Tuning a two-helix minibinder against an archaeal MarR-type protein

The surface this binder covers is built almost entirely from helices. Its middle is largely nonpolar, lined with leucine, isoleucine, methionine and aromatic side chains, while polar and charged groups lie along the edges and at the ends. It belongs to the target, an archaeal protein containing a MarR-type helix-turn-helix domain. The binder has 66 residues and lays two helices along this surface.

Target sequence: MIKNPRDEFIQLIVHNSKVQGLDELTSQILAVLFIEPEEIPLEELAEKTGYSLSAVSTASKFLASIGLIKKFRKPGSKKVYLFMEKDMISIGVRILRAKYENVILPTKQVLPGIIEAYKKKEDSEETSKELEIVENYYEQLLSTEKPFKDYMENLDKVEKERKKNRKKSCSHSKENFAEEKEK

Starting binder sequence: MSELGRRQLKMIIADFKEDVKKFQFLVSLMLASATSEEDKKENEKTAKAVYAINDKFIKDLEDLLN

Predicted structure:
Amino acid sequence: MIKNPRDEFIQLIVHNSKVQGLDELTSQILAVLFIEPEEIPLEELAEKTGYSLSAVSTASKFLASIGLIKKFRKPGSKKVYLFMEKDMISIGVRILRAKYENVILPTKQVLPGIIEAYKKKEDSEETSKELEIVENYYEQLLSTEKPFKDYMENLDKVEKERKKNRKKSCSHSKENFAEEKEK
Amino acid sequence: MSELGRRQLKMIIADFKEDVKKFQFLVSLMLASATSEEDKKENEKTAKAVYAINDKFIKDLEDLLN
């Protein structure tokens, strides 16, 4: 006996998002975008959540930076649009890819230069201890790279197979629905 | 491997485990969202594959400690 299923679904997503560590506003944005079938303007999202445009803009930027939503402009428009992909596997793969591209890879690229700078300044006990910490961190980060890349390759295969299978299923369902309606 | 390196590796592994946990939350949403029996079967097949891939990833990471 659910009287307002949209509100109940939104409450479910908000609850689950907060369990994952997101704050109230961010969770509300996620829930609204999850149920919206198409992209919506930033201003509309602010209206629907009841938060300021500034607060919603900041939270949306965060969600986009971790890969959970898409933030973009349309040609010829200054409006910012927001969209959440509905395929949970694609979202998960995108989040992991964003971690690699925005955190892991940049860290891997910067650390050798930092290590070399430390080696040139190795004049003190403090500098030597810091170098040891940074060098060991770099070494361990590198050691996890192959397991992570293998993981991403395997997930990419699952995502591709799922997309292929869902496209078949959707076409089949449309065809059956049309035949049923005519009879 | 040094004690420092082992501690740092454990922290990196824990961070990846949180990523896996977040992905498994998304899998649970996928399973809850089935709209047909065919969709339900496809989601269950996908979930099994993702769980196996997640388990292998965690095992490969933890093997680095040995």
């Amino acid at each position: 006996m659910i009287k307002n299923p949209r509100d109940e679904f939104i409450q479910l997503i908000v609850h689950n998002s907060k369990v994952q560590g997101l704050d109230e506003l961010t969770s509300q944005i996620l829930a609204v975008l999850f149920i919206e079938p198409e992209e919506i303007p930033l201003e509309e999202l602010a209206e629907k959540t009841g938060y300021s445009l500034s607060a919603v803009s900041t939270a949306s930027k965060f969600l986009a930076s971790i890969g959970l939503i898409k933030k973009f402009r349309k040609p010829g428009s200054k409006k910012v649009y927001l969209f959440m992909e509905k395929d949970m596997i694609s979202i998960g793969v995108r989040i992991l890819r964003a971690k690699y591209e925005n955190v892991i890879l940049p860290t891997k690229q910067v650390l050798p230069g930092i290590i070399e700078a430390y080696k040139k300044k190795e004049d003190s006990e403090e500098t030597s201890k810091e170098l040891e910490i940074v060098e060991n961190y770099y070494e361990q980060l590198l050691s996890t790279e192959k397991p992570f890349k293998d993981y991403m390759e395997n997930l990419d295969k699952v995502e591709k197979e799922r997309k292929k299978n869902r496209k078949k299923s959707c076409s089949h369902s449309k065809e059956n629905f049309a035949e049923e309606k005519e009879k | 491997m040094s004690e420092l390196g082992r501690r740092q590796l454990k922290m990196i592994i824990a961070d990846f485990k949180e990523d896996v946990k977040k992905f498994q939350f998304l899998v649970s949403l996928m399973l809850a969202s089935a709209t047909s029996e065919e969709d339900k079967k496809e989601n269950e097949k996908t979930a099994k594959a993702v769980y196996a891939i997640n388990d292998k990833f965690i095992k490969d990471l933890e093997d680095l400690l040995n």

All structures and binding outcomes here are calculated, and none has been measured.

At the start, the binder's first helix runs from the target's Asn136 and Tyr137, past Lys99, to Met88. Its second helix returns from the target's Arg166, past Tyr151, to Pro147. Each design below makes one mutation in the template, meaning the best design so far, and is compared with it.

Design 1. K10E leaves predicted affinity about where it was. The binder's Lys10, in the first helix, has no lasting contact with the target, and neither does the glutamate that replaces it. Reversing a charge can matter greatly beside a charged partner, but this side chain appears to have none across the interface. The starting sequence remains the template.

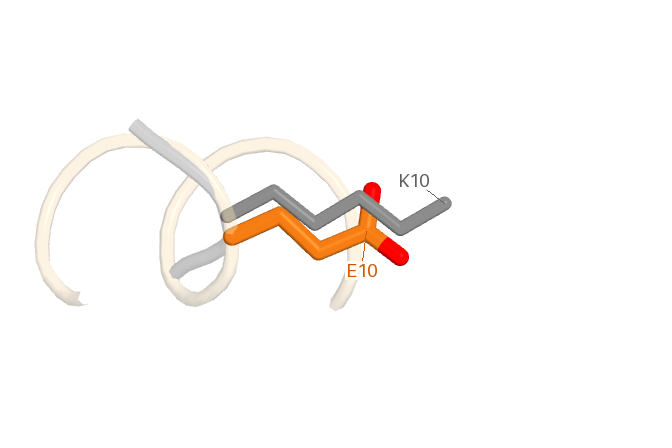
The K10E site, with no target residue near enough to draw; in the close-ups the old side chain is gray, the new one orange and target residues blue. Throughout, dashed lines are the polar contacts of just the one model drawn; the discussion ignores those that don't recur across predictions.

Design 2. With N54Q, the binder ranks about the same as the template. Asn54, in the second helix, lies against the target's Tyr151 and forms a hydrogen bond with it. Glutamine carries the same amide on a chain one carbon longer and preserves both interactions. Elsewhere, the binder's Val50 gains contact with the target's Leu155, while binder residues Asp19 and Phe23 lose the target's Leu96 and Ile89, respectively. Tyr151 seems to accept either amide length, and the mutation is not kept.

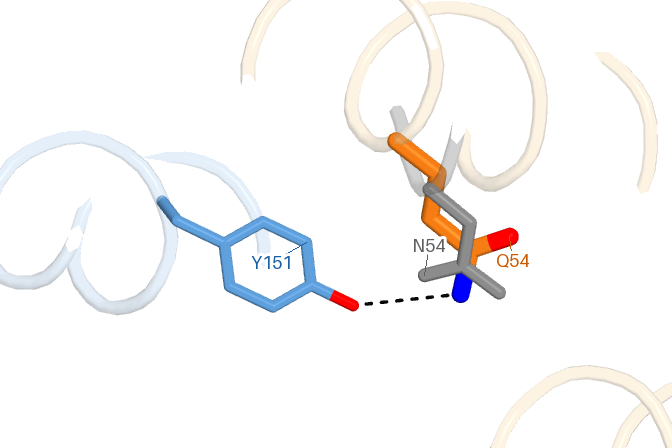
N54Q beside the target's Tyr151.

Design 3. The calculation shows no real preference for E42D. The binder's Glu42, early in the second helix, rests against the target's Asn165 and hydrogen-bonds to it. The shorter aspartate gives that up and forms salt bridges with the target's Arg162 and Arg166. This may look like an upgrade, but charged groups must shed water to pair, and the cost often cancels much of the attraction. The exchange appears to be an even one, so Glu42 stays.

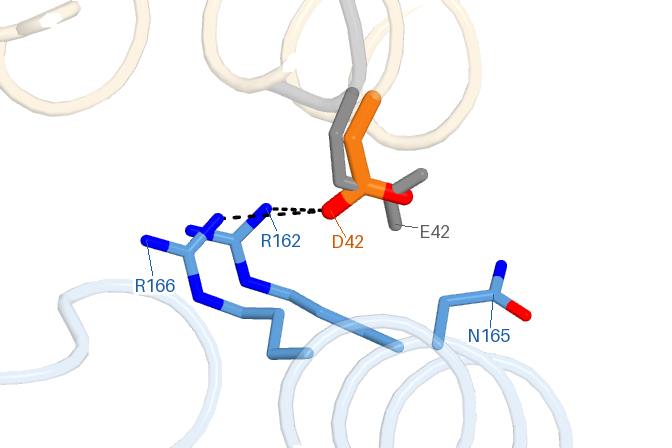
E42D with the target's Arg162, Asn165 and Arg166.

Design 4. D19Q is computed to be roughly neutral. In the middle of the first helix, the binder's Asp19 touches the target's Leu96 and Lys99 and forms a salt bridge with the lysine. Uncharged glutamine still lies against Lys99 but loses the bridge and the Leu96 contact, and the binder's Leu61 also parts from the target's Pro147. The bridge may be dispensable because the binder's Asp15 also pairs with Lys99. The template is unchanged.

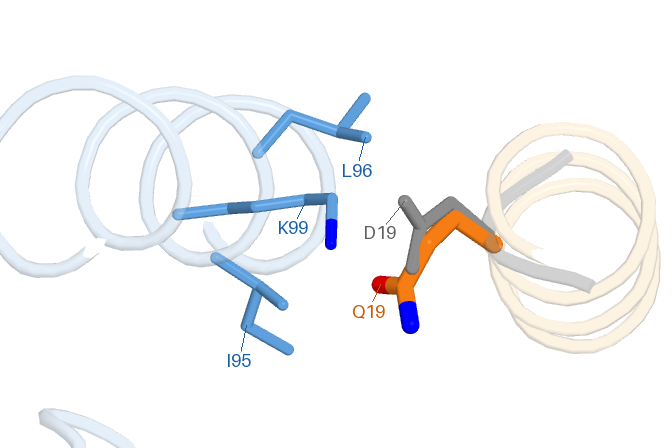
D19Q near the target's Ile95, Leu96 and Lys99.

Design 5. Predicted binding holds steady with I53L. The binder's Ile53, in the second helix, sits against the target's Tyr151, Asn154 and Leu155, and leucine meets the same residues. Binder Val50 again reaches target Leu155, while binder Asp19 slips away from target Leu96. Isoleucine and leucine are equal in size and differ in where they branch, a detail this patch apparently does not sense. Ile53 is retained.

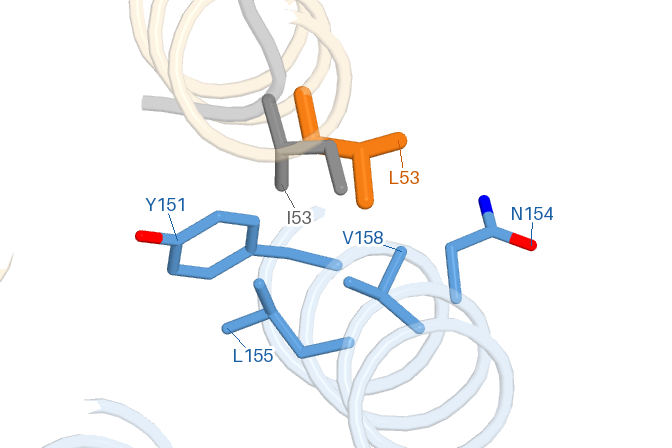
I53L among the target's Tyr151, Asn154, Leu155 and Val158.

Design 6. L26F ranks neither better nor worse to any clear degree. The binder's Leu26, in the first helix, covers the target's Met88 and Ile91. Phenylalanine keeps these nonpolar partners and extends to Ile95. Nearby, binder Phe23 picks up target Val93, and binder Phe25 loses target Asn16. There seems to be room for a ring here, but the added contact brings no net advantage, and the mutation is dropped.

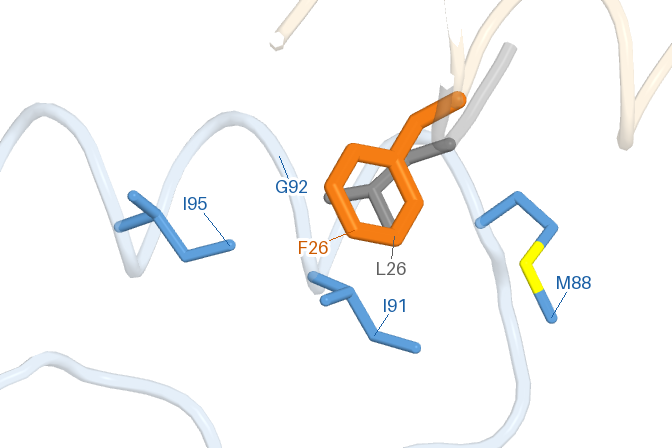
L26F with the target's Met88, Ile91, Gly92 and Ile95.

Design 7. E38P has little effect on predicted affinity. The binder's Glu38, near the beginning of the second helix, only grazes the target's Ser169, and proline makes no persistent contact. Proline lacks a backbone NH and usually disrupts the middle of a helix, but it is often tolerated in the first turn, which may be why it does no harm here. The template keeps Glu38.

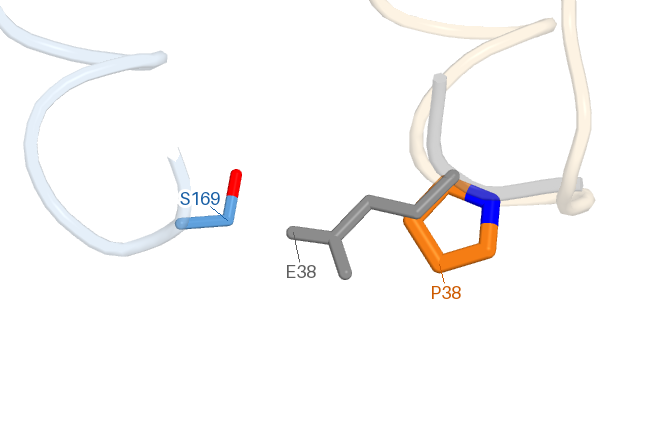
E38P and the target's Ser169.

Design 8. L29R is neither favored nor disfavored by the calculation. The binder's Leu29, late in the first helix, contacts the target's Ile13 and Met88. Arginine holds on to Met88 but loses Ile13, and binder Phe25 loses target Asn16. A charge beside nonpolar residues might be expected to cost something. One plausible escape is that arginine's flexible stem supplies a greasy surface while its tip turns toward water. Leu29 remains in place.

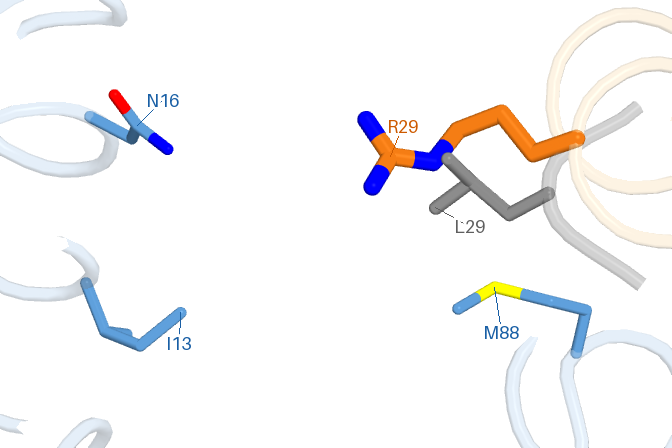
L29R near the target's Ile13, Asn16 and Met88.

Design 9. F23M is predicted to strengthen binding. The binder's Phe23, in the first helix, lies over the target's Gly92 and touches Ile89, Leu96 and Leu155. Of these, methionine keeps only Gly92. The binder's Val50 gains the target's Leu155, and the binder's Asp60 comes close to the target's Asp150, a pairing of like charges that would normally be unwelcome.

These contacts do not explain the improvement, especially since Val50 reached Leu155 in designs 2 and 5 without benefit. One possibility is that a slim, flexible methionine lets the helices settle together more comfortably than a rigid ring does. The F23M design becomes the template.

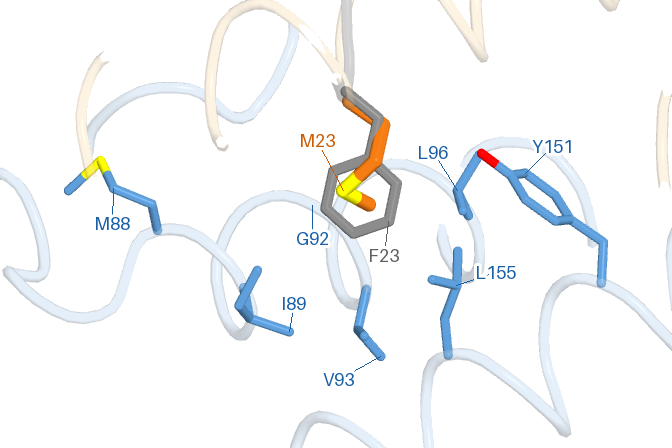
F23M with the target's Gly92 and surrounding residues, including Ile89, Leu96 and Leu155.

Design 10. Adding M1W gives a design that ranks level with the new template. Met1, at the binder's nonhelical N-terminus, just brushes the target's Gln140, whereas tryptophan lies against both Glu139 and Gln140. The neighborhood rearranges too. The backbone of binder Gly5 hydrogen-bonds to target Gln140, and binder Gln8 gains contact with target Ile133 and a hydrogen bond to Asn136. In return, binder Ser2 loses its bond to Asn136, and binder Leu4 leaves both Ile133 and Asn136. Gains and losses seem to balance, and Met1 is kept.

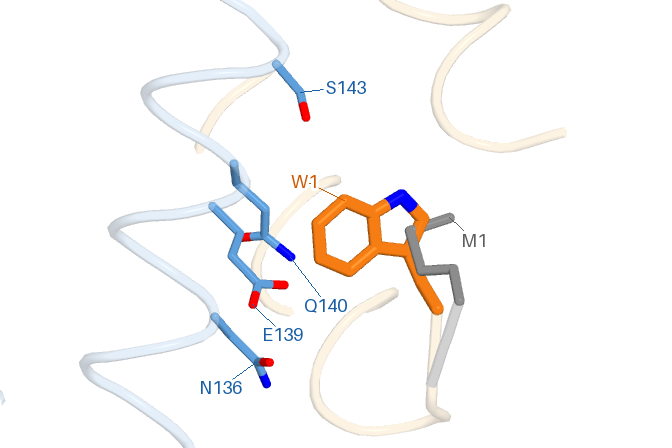
M1W beside the target's Asn136, Glu139, Gln140 and Ser143.

Design 11. With K22L, predicted affinity rises. The binder's Lys22, in the first helix, has no stable partner on the target, while leucine settles against the target's Ile95. The neighboring Met23 of the binder now reaches target Ile89, and binder Ala32 meets target Phe9. A reasonable reading is that leucine extends the binder's nonpolar face over a surface poorly suited to a charged lysine. Reaching Ile95 is probably not the whole story, because Phe26 did so in design 6 to no advantage. The template now carries F23M/K22L.

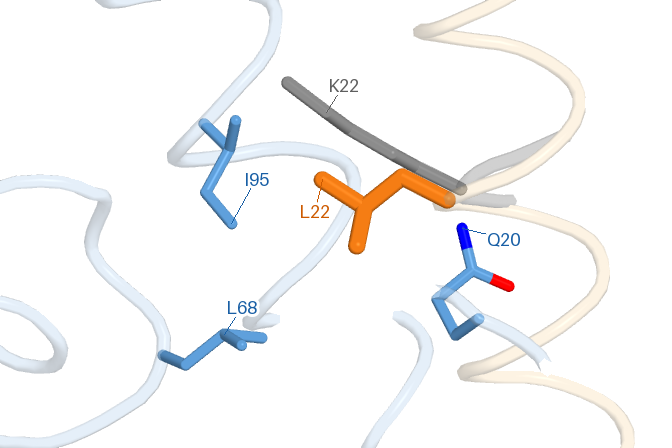
K22L with the target's Gln20, Leu68 and Ile95.

Design 12. I53Y makes no appreciable difference to the ranking. Tyrosine preserves the contacts of the binder's Ile53 with the target's Tyr151, Asn154 and Leu155, and its longer reach adds Val158. Taken with design 5, this suggests an accommodating site, where aliphatic and aromatic side chains cover the same patch about equally well. The mutation is not carried forward.

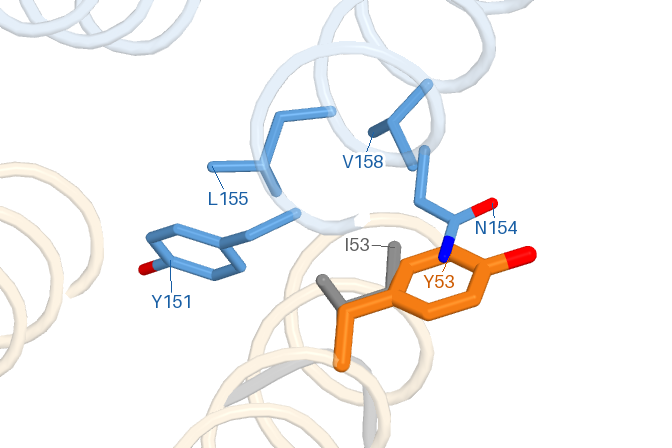
I53Y against the target's Tyr151, Asn154, Leu155 and Val158.

Design 13. L29F is computed to be unfavorable. In the current template, the binder's Leu29 touches the target's Ile13, Phe34 and Met88, and phenylalanine touches these as well. The losses appear elsewhere, as binder Met23 leaves target Ile89, binder Phe25 leaves target Leu30, and binder Ala32 leaves target Phe9. The ring may act as a wedge that lifts this stretch of helix. Arginine, also large, was tolerated here in an earlier template, so rigid bulk is a likelier cause than size alone. The template keeps Leu29.

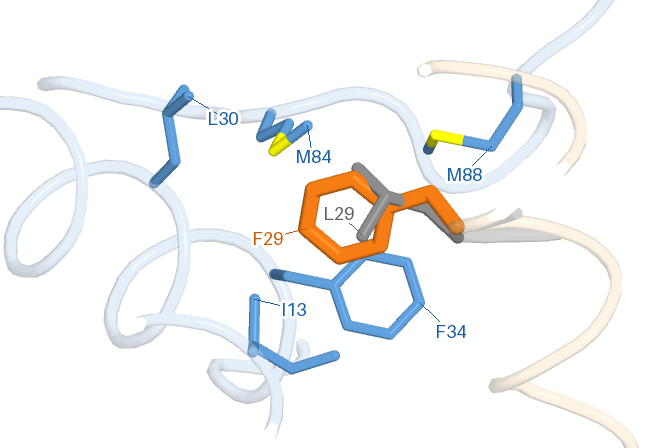
L29F among the target's Ile13, Leu30, Phe34, Met84 and Met88.

Design 14. The calculation treats L9Y and the template as near equals. The binder's Leu9, early in the first helix, rests on the target's Gln140, and tyrosine adds Thr144. Much as in design 10, binder Gly5 forms a backbone hydrogen bond to target Gln140, and binder Gln8 gains target Ile133 and a hydrogen bond to Asn136. Meanwhile, binder Ser2 and Leu4 lose Asn136, and Gln8 gives up its bond to the backbone of target Tyr137. This end of the binder appears to have alternative arrangements of similar merit. Leu9 stays.

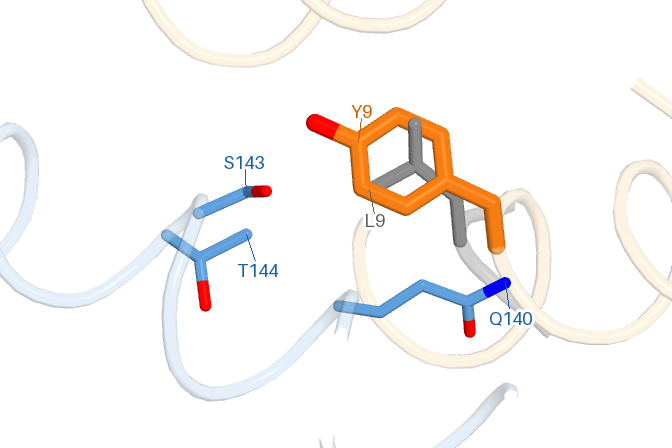
L9Y near the target's Gln140, Ser143 and Thr144.

Design 15. K21R leaves predicted binding essentially unchanged. The binder's Lys21, in the first helix, makes only glancing contact with the target's Gln20, and the same is true of arginine. The positive charge is conserved, and arginine's extra hydrogen-bond donors find no steady use on the target. The template stands.

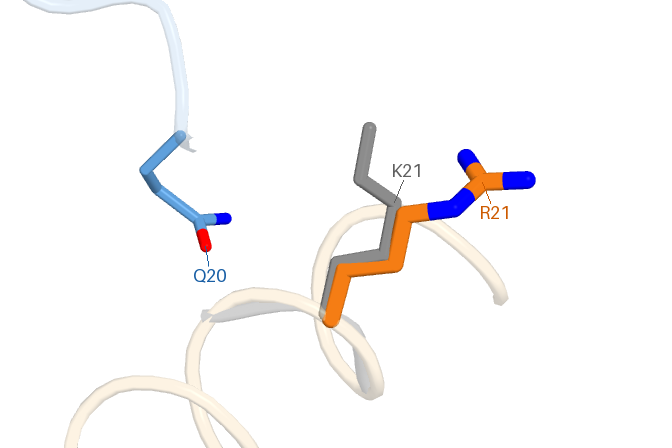
K21R and the target's Gln20.

Design 16. E38P, now made in the F23M/K22L template, again ranks about the same. The faint contact between the binder's Glu38 and the target's Ser169 disappears, and proline puts nothing in its place. Agreement across two backgrounds supports the view that this position contributes little to the interface. The mutation is left out.

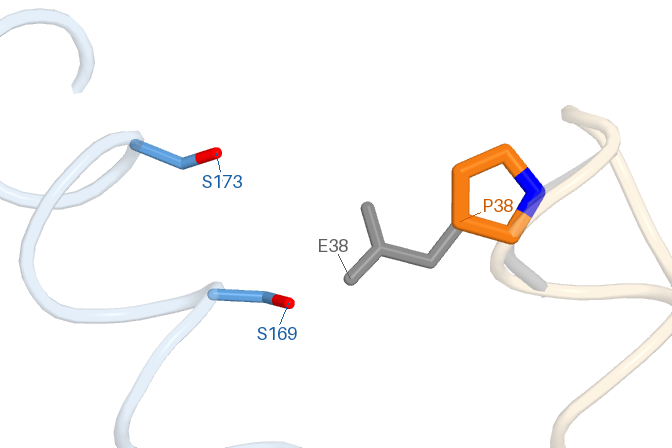
E38P with the target's Ser169 and Ser173.

Design 17. N54Q, also revisited in this template, produces no clear shift in predicted affinity. Glutamine reproduces both the close contact and the hydrogen bond that the binder's Asn54 makes with the target's Tyr151. As in design 2, the amide seems to serve equally well at either length, and Asn54 is retained.

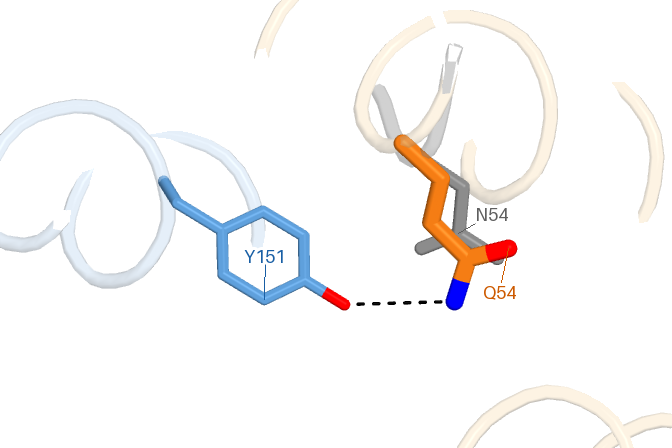
N54Q next to the target's Tyr151.

The best design overall is F23M/K22L. It ranks far better than the starting binder, and its interface is predicted with confidence.

Final binder sequence: MSELGRRQLKMIIADFKEDVKLMQFLVSLMLASATSEEDKKENEKTAKAVYAINDKFIKDLEDLLN

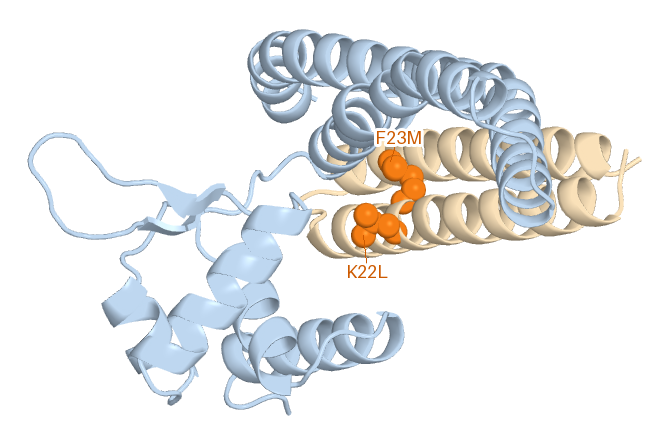
The whole final complex, with the target in pale blue, the binder in pale orange and the side chains that differ from the start as orange spheres.

What the predictions favor for this target is a well-fitted nonpolar face along the binder's first helix. The clearest preferences are for leucine over lysine at position 22, against the target's Ile95, and for flexible methionine over phenylalanine at position 23, above the target's Gly92 and beside Ile89 and Leu155. Binder position 26 takes leucine or phenylalanine against the target's Met88 and Ile91. At position 29, facing the target's Ile13, Phe34 and Met88, leucine is suitable and arginine was tolerated, but the rigid phenylalanine ring is best avoided.

Further nonpolar contact comes from the binder's Ile12, Phe16, Phe57, Leu61 and Leu64, spread over the target's surface around Thr144, Pro147 and Phe148, and from its Phe25 and Met30. None of these was mutated, so their importance is inferred from the modelled structure alone. Binder position 53 accepts isoleucine, leucine or tyrosine over the target's Tyr151 and Leu155.

The polar positions that were varied are permissive. Either amide at binder position 54 pairs with the target's Tyr151, either acid at 42 finds partners in the target's stretch from Arg162 to Arg166, and position 19 can do without its salt bridge to the target's Lys99. The substitutions tried at binder positions 1, 9, 10, 21 and 38 offer no predicted gain. Above all, the predictions give no support to adding bulk simply to touch more of the target, since aromatic replacements were at best neutral, while a ring exchanged for methionine was favored.